The binder covers a mostly helical surface of its target, a chromosomal replication initiator DnaA C-terminal domain-containing protein. This surface combines a hydrophobic patch, several acidic side chains and exposed backbone where a helix runs into a loop. The binder is a nanobody (VHH) of 125 residues. All structures and binding effects described here are computed, not measured.

Target sequence: MKEYIFKQYTENICTHLGIESSDLFVKSREAGVVEARQLLFYLCHDKRQMKFTEIKSYADKVGLVQDVSNIAHAVHSFKAKVDKDPDLLHIIQKLNKIEH

Starting nanobody: QVQLVESGGGSVQAGGSLRLSCAASGKTSSNYVMGWFRQAPGKEREGVAALLLASGSTTYADSVKGRFTVSLDNAKNTVYLQMNSLKPEDTALYYCAAKGLSLSSLLRPESYDYWGQGTQVTVSA

Co-folded model of the target and the binder:
């Protein structure tokens, strides 16, 4: 279930940006790709309650090699940006489709 | 490395329509975000709309939602801004701008790297 959600977030983010999922999994310093990986980890952790170790295990399976500290940093960095950027809040709501 | 040229500006009465064009040339193989911005006299430049070229995803300022539509002609590397139901407060110098792939700051002028020279839109009461 959690691994399926990780894959679904990956697909949704890539569709929004118009990139291939392999573009997320290649080590890249392009700011938009870095930001997309941060968003993926943020959604998994903040919205789906995945532990950083669980996120790492799913990322490893798709060739996105990140240690736990890098994943934690990405989540915290992205969370800090969300409060300051309405575009990020809108994108999160669109991609996560929050139900109440 | 990207040159942007706006066209299609002009004068129109309130309630009218205009379509602006932004033609991109130069090195265009990278994914871009294209934005439309405007600046009225005595005001700061503000975001109007943005388009992620590769996916077609769009965002709009609240002030133009339902009235303005951004679109892309891939064959011509041209982005359009269709402006309907124009109001006098839409009077401004309109710019197109571009930056590399991004999720954030889509309507913030300071995040964009490449700018056109602008085209004037004047809406009479």
């Amino acid at each position: 279930m959690k691994e399926y959600i990780f894959k679904q977030y990956t697909e949704n983010i890539c569709t929004h940006l118009g990139i291939e999922s392999s573009d997320l999994f290649v080590k890249s310093r392009e700011a938009g790709v870095v930001e997309a990986r941060q968003l993926l980890f943020y959604l998994c952790h903040d919205k789906r309650q995945m532990k950083f170790t669980e996120i790492k295990s799913y990322a490893d399976k798709v060739g996105l090699v990140q240690d736990v500290s890098n994943i934690a940093h990405a989540v915290h960095s992205f969370k800090a940006k969300v409060d300051k950027d309405p575009d990020l809040l809108h994108i999160i709501q669109k991609l996560n489709k929050i139900e109440h | 490395q990207v040159q942007l040229v706006e066209s299609g500006g002009g004068s129109v009465q309130a309630g009218g329509s205009l379509r602006l064009s932004c033609a991109a040339s130069g090195k265009t193989s990278s994914n871009y975000v294209m934005g439309w911005f405007r600046q009225a006299p005595g005001k700061e430049r503000e975001g109007v709309a943005a388009l992620l070229l590769a996916s077609g995803s769009t965002t709009y300022a609240d002030s133009v939602k339902g009235r303005f539509t951004v679109s892309l002609d891939n064959a011509k590397n041209t982005v359009y801004l269709q402006m309907n139901s124009l109001k006098p407060e839409d009077t401004a110098l309109y710019y197109c701008a571009a930056k590399g792939l991004s999720l954030s700051s889509l309507l913030r002028p300071e995040s964009y790297d490449y700018w056109g020279q602008g085209t004037q839109v004047t809406v009479s009461a």

Numbering runs sequentially along each chain and follows no antibody scheme. At the start, the binder's CDR2 loop lies against target His16, Leu17 and Gly18, while CDR3 reaches from target Leu17 and Glu35 to Asp85 and Asp87. Each trial edits the best binder so far, called the parent.

## Trial 1: Ser57 and Leu106

The edits are threonine in place of Ser57, which hydrogen-bonds to the target's His16 backbone, and methionine in place of Leu106, which contacts target Asp87. Of parent and variant, the better predicted binder is the parent, by far. No reliable pose emerges, so contacts cannot explain the loss, and neither edit can be blamed alone.

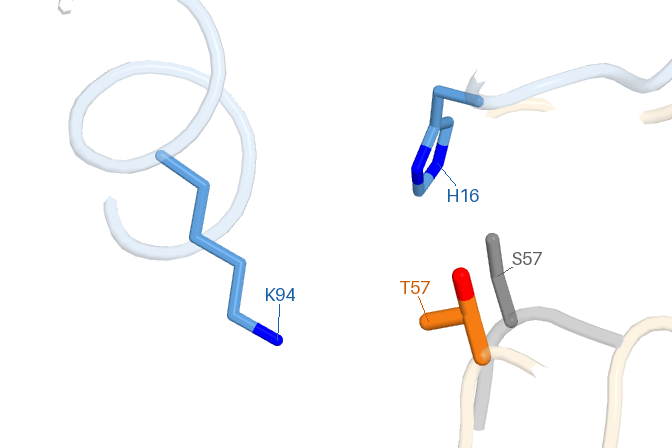
Threonine (orange) in place of Ser57 (gray) is shown with target His16 and Lys94 (blue). Here and below, any dashes link polar atoms that lie close in one sampled model; the text counts only contacts that most of the models share.

## Trial 2: Thr59

This binder carries asparagine in place of Thr59, a CDR2 residue that only grazes target Asp87. It is predicted to roughly match the parent, which is kept. Asn59 is just as peripheral, which probably lets one small polar side chain stand in for another despite some reshuffling of CDR3 contacts.

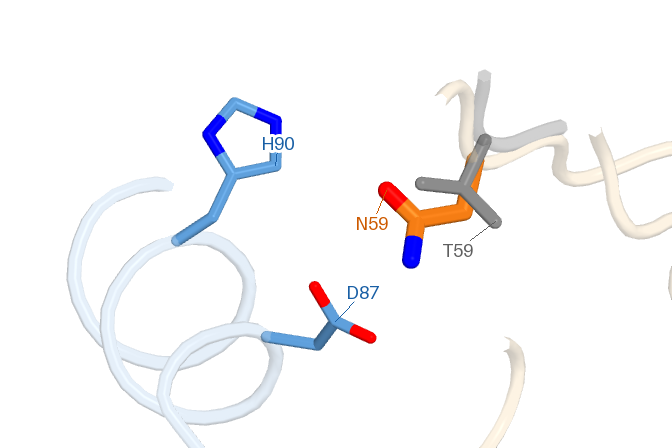
Asparagine in place of Thr59 is shown with target Asp87 and His90.

## Trial 3: Leu101

Serine goes in place of Leu101, which rests on target Leu17 and shares a backbone hydrogen bond with target Gly32. Predicted association is disfavored relative to the parent. Ser101 still touches Leu17 and bonds to its backbone, but the Gly32 bond disappears and CDR2 contacts rearrange. The smaller, polar residue may change how both loops sit.

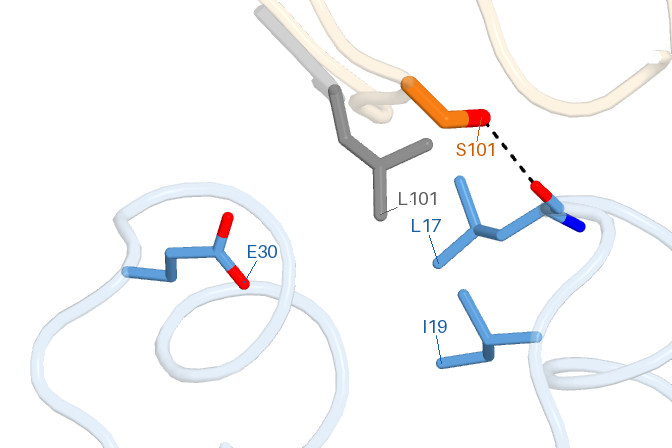
Serine in place of Leu101 is shown with target Leu17, Ile19 and Glu30.

## Trial 4: Ser102

Lysine is tried in place of Ser102, a CDR3 residue in light contact with target Leu17, Gly32 and Glu35. Modelled binding drops sharply. Lys102 forms no salt bridge with Glu35, and binder Ser105 and Leu106 lose contacts with target Asp85 and Asp87. The long side chain may disturb the loop while gaining little from the nearby negative charge.

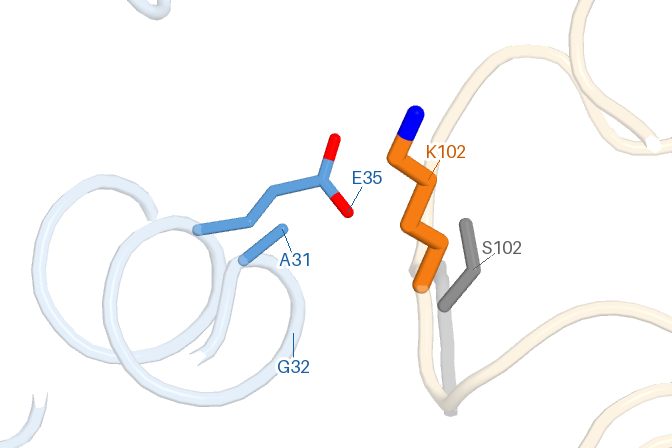
Lysine in place of Ser102 is shown with target Ala31, Gly32 and Glu35.

## Trial 5: Ser102 and Ser104

Aspartate in place of the lightly engaged Ser102 accompanies alanine in place of Ser104, which hydrogen-bonds to target Glu35 and lies against target Leu88. Of the two designs, the parent is expected to bind far better. The variant cannot be placed with confidence. Aspartate might repel Glu35, and alanine lacks the hydroxyl to bond with it, but these effects cannot be separated.

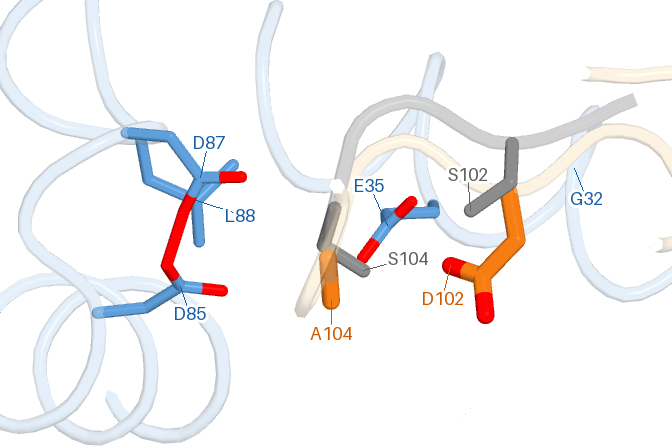
Aspartate in place of Ser102 and alanine in place of Ser104 are shown with target Gly32, Glu35 and Leu88.

## Trial 6: Asn31 and Ser55

This binder carries alanine in place of Asn31, a CDR1 residue brushing target Gly18 and Ile19, and threonine in place of Ser55, which bonds to the target's His16 backbone and touches its Leu17. It is predicted to underperform the parent. Thr55 keeps both contacts, but Ala31 makes no steady contact, and binder Ser57 and Leu106 lose their hydrogen bonds. Either the added methyl group or the trimmed CDR1 side chain could be responsible.

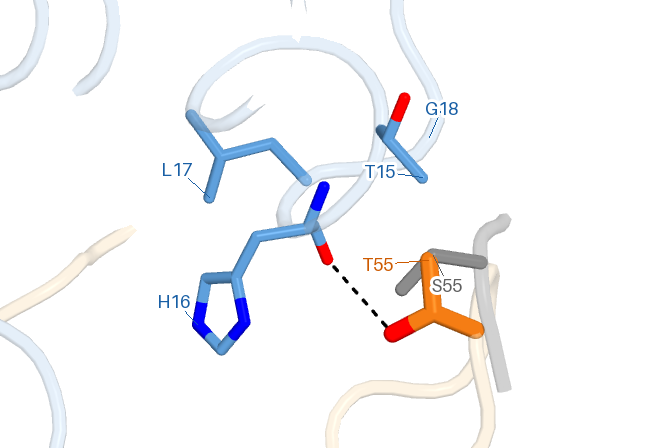
Threonine in place of Ser55 is shown with target His16, Leu17 and Gly18.

## Trial 7: Ala54

Arginine goes in place of Ala54, which sits against target Gly18. Predicted association is favored over the parent, and the variant becomes the new parent. Arg54 keeps the packing and adds a hydrogen bond to the Gly18 backbone. In CDR3, Leu107 takes over from Leu106 against target Asp87, and Ser105 loses a bond to target Asp85. Glycine leaves its backbone accessible, so a long hydrogen-bond donor plausibly suits this spot.

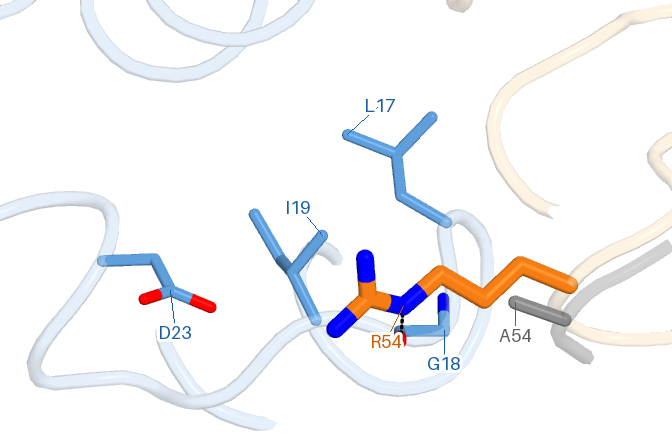
Arginine in place of Ala54 is shown with target Gly18, Ile19 and Asp23.

## Trial 8: Ser55

With Arg54 carried forward, glutamate is tried in place of Ser55, the neighbor of target His16 and Leu17. Modelled binding falls steeply. No dependable pose results, but a larger, negative side chain probably fits poorly beside the backbone carbonyls at the end of a helix.

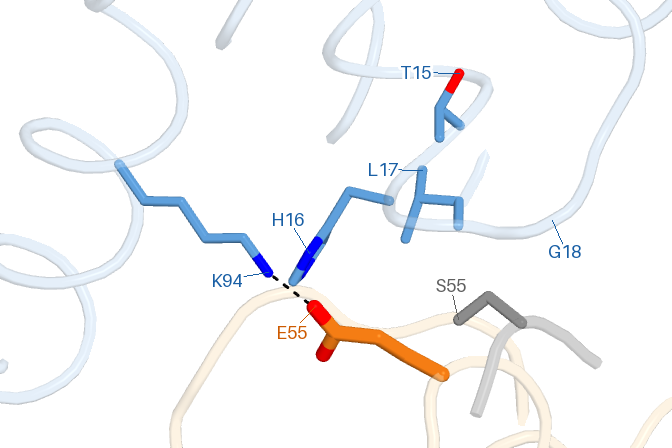
Glutamate in place of Ser55 is shown with target His16, Leu17 and Lys94.

## Trial 9: Leu101

The edit is valine in place of Leu101, which contacts target Leu17 and Gly32. Between parent and variant, the prediction strongly favors the parent. The variant's pose is uncertain, leaving the cause open. Valine is shorter and branches closer to the backbone, which may fit badly with the rest of CDR3 as it stands.

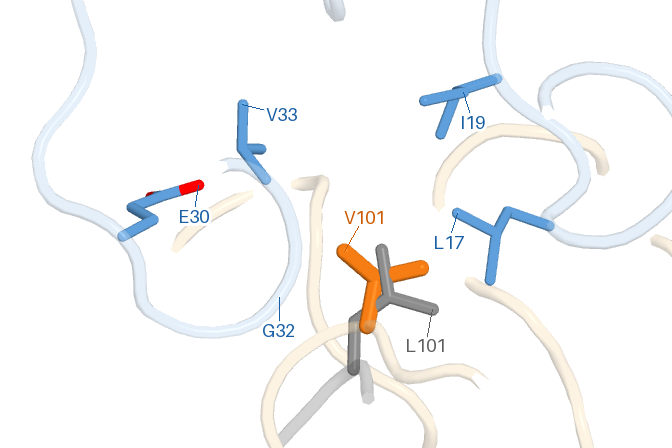
Valine in place of Leu101 is shown with target Leu17, Ile19 and Gly32.

## Trial 10: Ser55

This binder carries aspartate in place of Ser55, removing the hydroxyl that bonds to the target's His16 backbone. It is predicted to fall far short of the parent. No convincing pose is found. Although shorter than glutamate, aspartate is likewise unable to donate a side-chain hydrogen bond to a carbonyl, which may account for the loss.

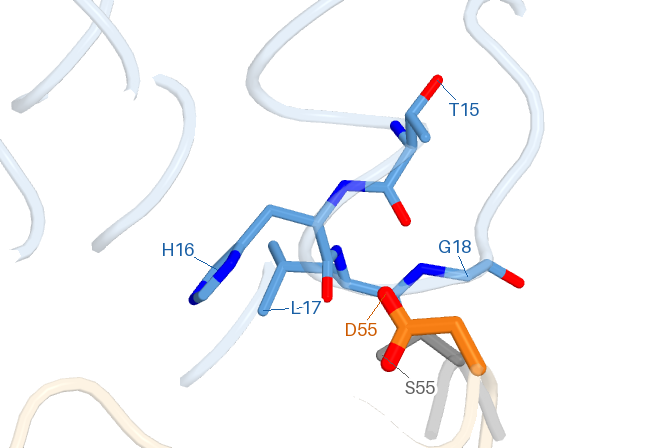
Aspartate in place of Ser55, laid onto the parent's pose, is shown with target His16, Leu17 and Gly18.

## Trial 11: Leu101 and Ser102

Isoleucine goes in place of Leu101 and lysine in place of Ser102, both beside target Leu17 and Gly32. Computed association is strongly disfavored relative to the parent. Ile101 rests against both target residues but lacks the Gly32 hydrogen bond. Binder Arg54 gains a salt bridge with target Asp23, while binder Ser55 and Ser57 lose their bonds to the target's His16 backbone. Lys102 alone was already costly in the starting design, so isoleucine's share is unclear.

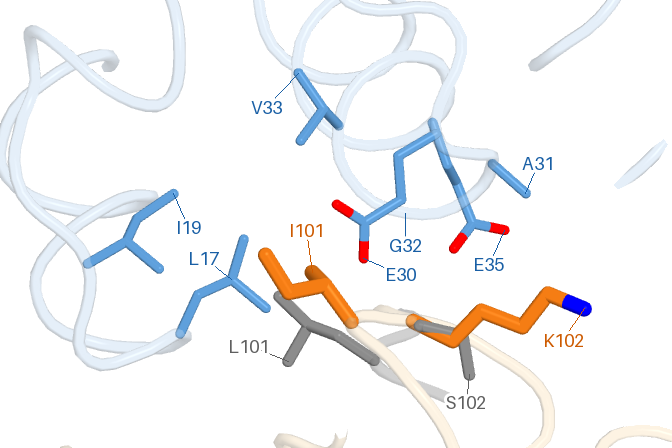
Isoleucine in place of Leu101 and lysine in place of Ser102 are shown with target Leu17, Gly32 and Glu35.

## Trial 12: Arg54 and Leu103

Tyrosine is tried in place of Arg54, the partner of target Gly18, together with asparagine in place of Leu103, which nestles among target Leu17, Glu35, Ala36 and Leu39. Modelled binding drops heavily, and the pose is unresolved. A polar amide in this largely hydrophobic pocket is a likely penalty, though losing the arginine may also matter.

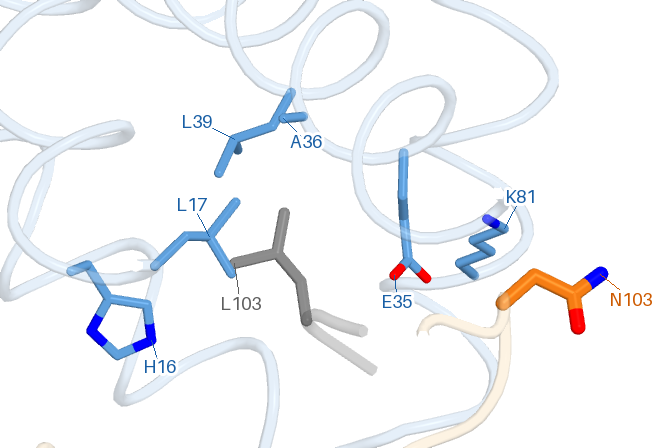
Asparagine in place of Leu103, laid onto the parent's pose, is shown with target Leu17, Glu35, Ala36 and Leu39.

## Trial 13: Ser57

The edit is glycine in place of Ser57, which in this parent bonds to both the backbone and side chain of target His16. Of the two, the parent is by far the better predicted binder. Gly57 has no steady contact, binder Leu52 and Ser55 leave target Leu17, and binder Arg54 loses its bond to target Gly18. Such widespread losses suggest that glycine makes CDR2 too flexible.

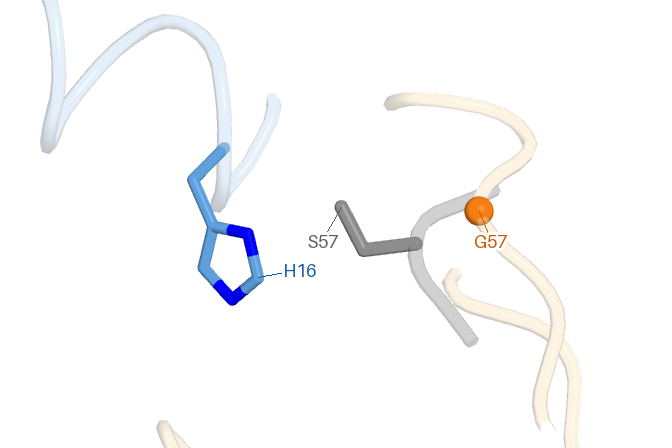
Glycine in place of Ser57 is shown with target His16.

## Trial 14: Ser55

This binder carries glutamine in place of Ser55, beside target His16 and Leu17. It is predicted to underperform the parent greatly and has no trustworthy pose. Glutamine is neutral and can donate hydrogen bonds, so its length is the more likely obstacle.

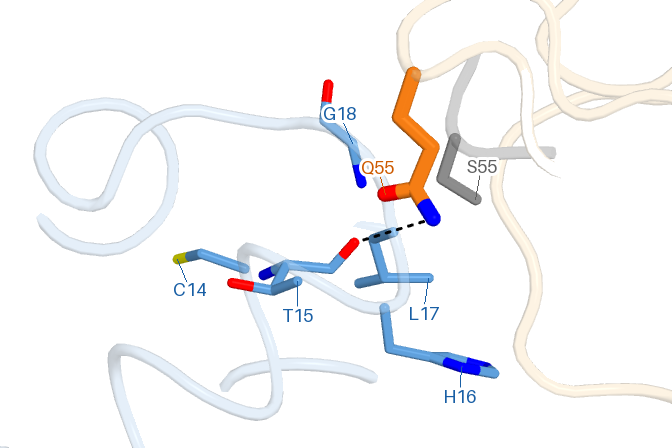
Glutamine in place of Ser55 is shown with target Thr15, His16 and Leu17.

## Trial 15: Ser57

Alanine goes in place of Ser57, removing the hydroxyl that engages target His16. Predicted association is on par with the parent, which is retained. Ala57 only skims His16, yet the other contacts persist. Set beside glycine, this suggests that a small side chain steadying the loop matters more here than the hydrogen bonds.

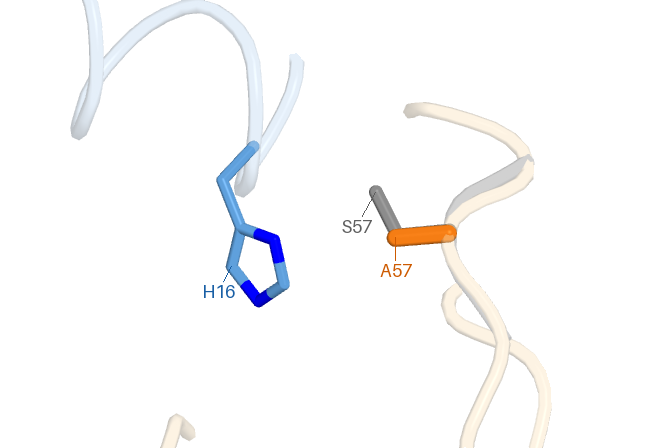
Alanine in place of Ser57 is shown with target His16.

## Trial 16: Ser55

Phenylalanine is tried in place of Ser55, which lies against target Leu17 and the His16 backbone. Modelled binding drops by a wide margin. Without a reliable pose the reason is conjecture, but the ring probably needs more room than this position offers.

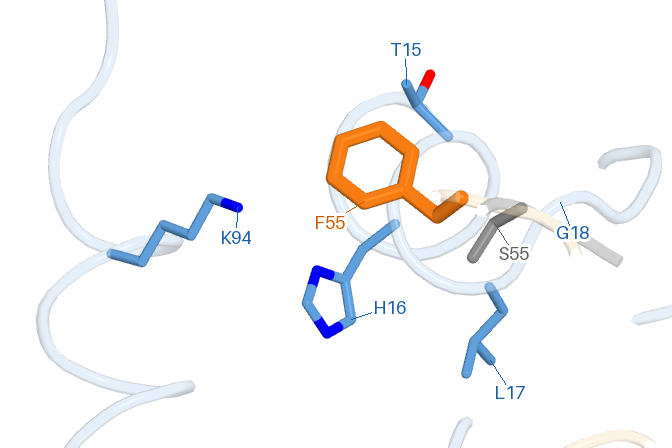
Phenylalanine in place of Ser55 is shown with target His16, Leu17 and Lys94.

## Trial 17: Ser55

Methionine in place of Ser55 brings a flexible, nonpolar chain to the same contact with target His16 and Leu17. Of the pair, the parent is expected to bind much better. Met55 touches both residues and reaches target Ile91, Lys94 and Leu95, but the pose shifts. Binder Leu52 loses its packing and Arg54 its bond to target Gly18. Accommodating methionine appears to cost the rest of CDR2 more than the new contacts repay.

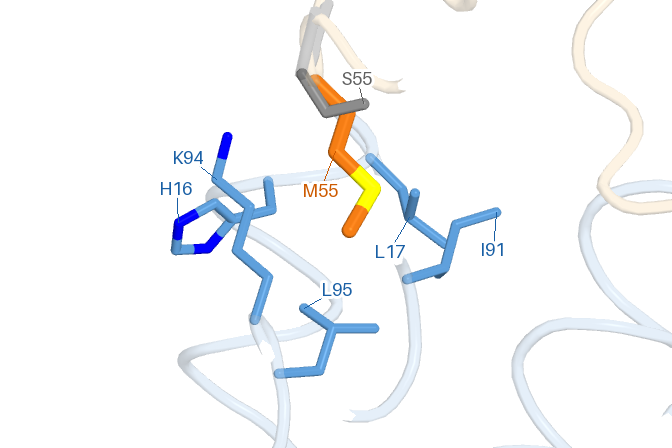
Methionine in place of Ser55, with the parent laid onto the new pose, is shown with target His16, Leu17, Ile91, Lys94 and Leu95.

## Trial 18: Leu101 and Leu103

This binder carries valine in place of Leu101, which contacts target Leu17 and Gly32, and isoleucine in place of Leu103, which occupies the pocket of target Leu17, Glu35, Ala36 and Leu39. It is predicted to outperform the parent, and both edits are kept. Ile103 preserves the pocket contacts and a backbone hydrogen bond to Glu35, Val101 makes only glancing contact, and binder framework residue Asp62 gains a hydrogen bond to target His90. Since valine alone is strongly disfavored, isoleucine evidently compensates, perhaps by reseating the loop. The contacts do not show how, and isoleucine alone is untested.

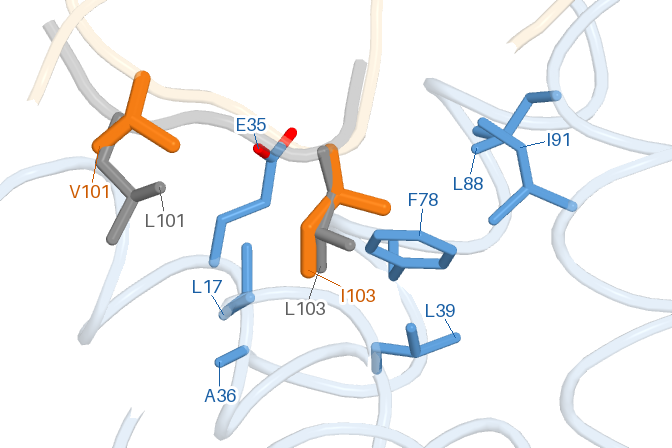
Valine in place of Leu101 and isoleucine in place of Leu103 are shown with target Leu17, Glu35, Ala36 and Leu39.

## The resulting design

The best design carries Arg54, Val101 and Ile103, and is predicted to bind far better than the start, with a confidently modelled interface.

Final nanobody: QVQLVESGGGSVQAGGSLRLSCAASGKTSSNYVMGWFRQAPGKEREGVAALLLRSGSTTYADSVKGRFTVSLDNAKNTVYLQMNSLKPEDTALYYCAAKGVSISSLLRPESYDYWGQGTQVTVSA

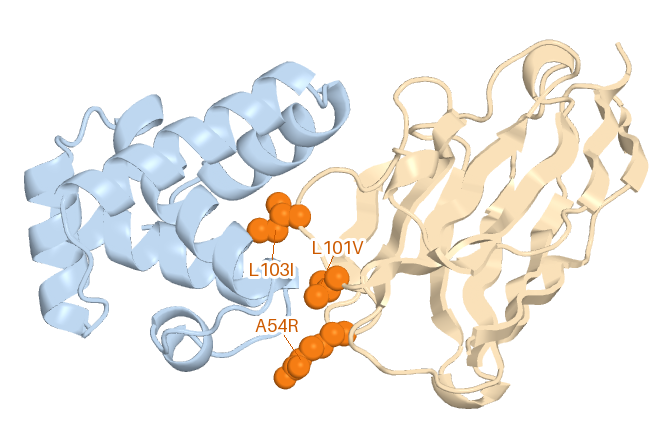
The whole final complex shows the target in pale blue and the binder in pale orange, with side chains that differ from the start as orange spheres.

The predictions favor a binder that holds the region around target Leu17 with both CDR2 and CDR3. In CDR2, this means hydrophobic Leu52 against target His16 and Leu17, arginine at 54, and serine at 55 bonding to the target backbone. In the final model Arg54 lies along target Gly18 and Ile19 without its earlier hydrogen bond, so its benefit may owe as much to packing. Position 57 accepts serine or alanine.

In CDR3, the favored arrangement has a branched aliphatic residue at 103 in the hydrophobic pocket, best as isoleucine paired with Val101. Binder Ser104 and Ser105 donate hydrogen bonds to target Glu35 and Asp85, respectively, while binder Leu107 covers target Asp87.

The predictions argue against larger residues at 55, glycine at 57, lysine at 102, and serine or valine at 101 while 103 remains leucine. Asparagine at 103, aspartate at 102 and alanine at 104 are suspect, though seen only in paired edits. Positions 101 and 103 are best chosen together, and any new contact should be weighed against what it displaces elsewhere.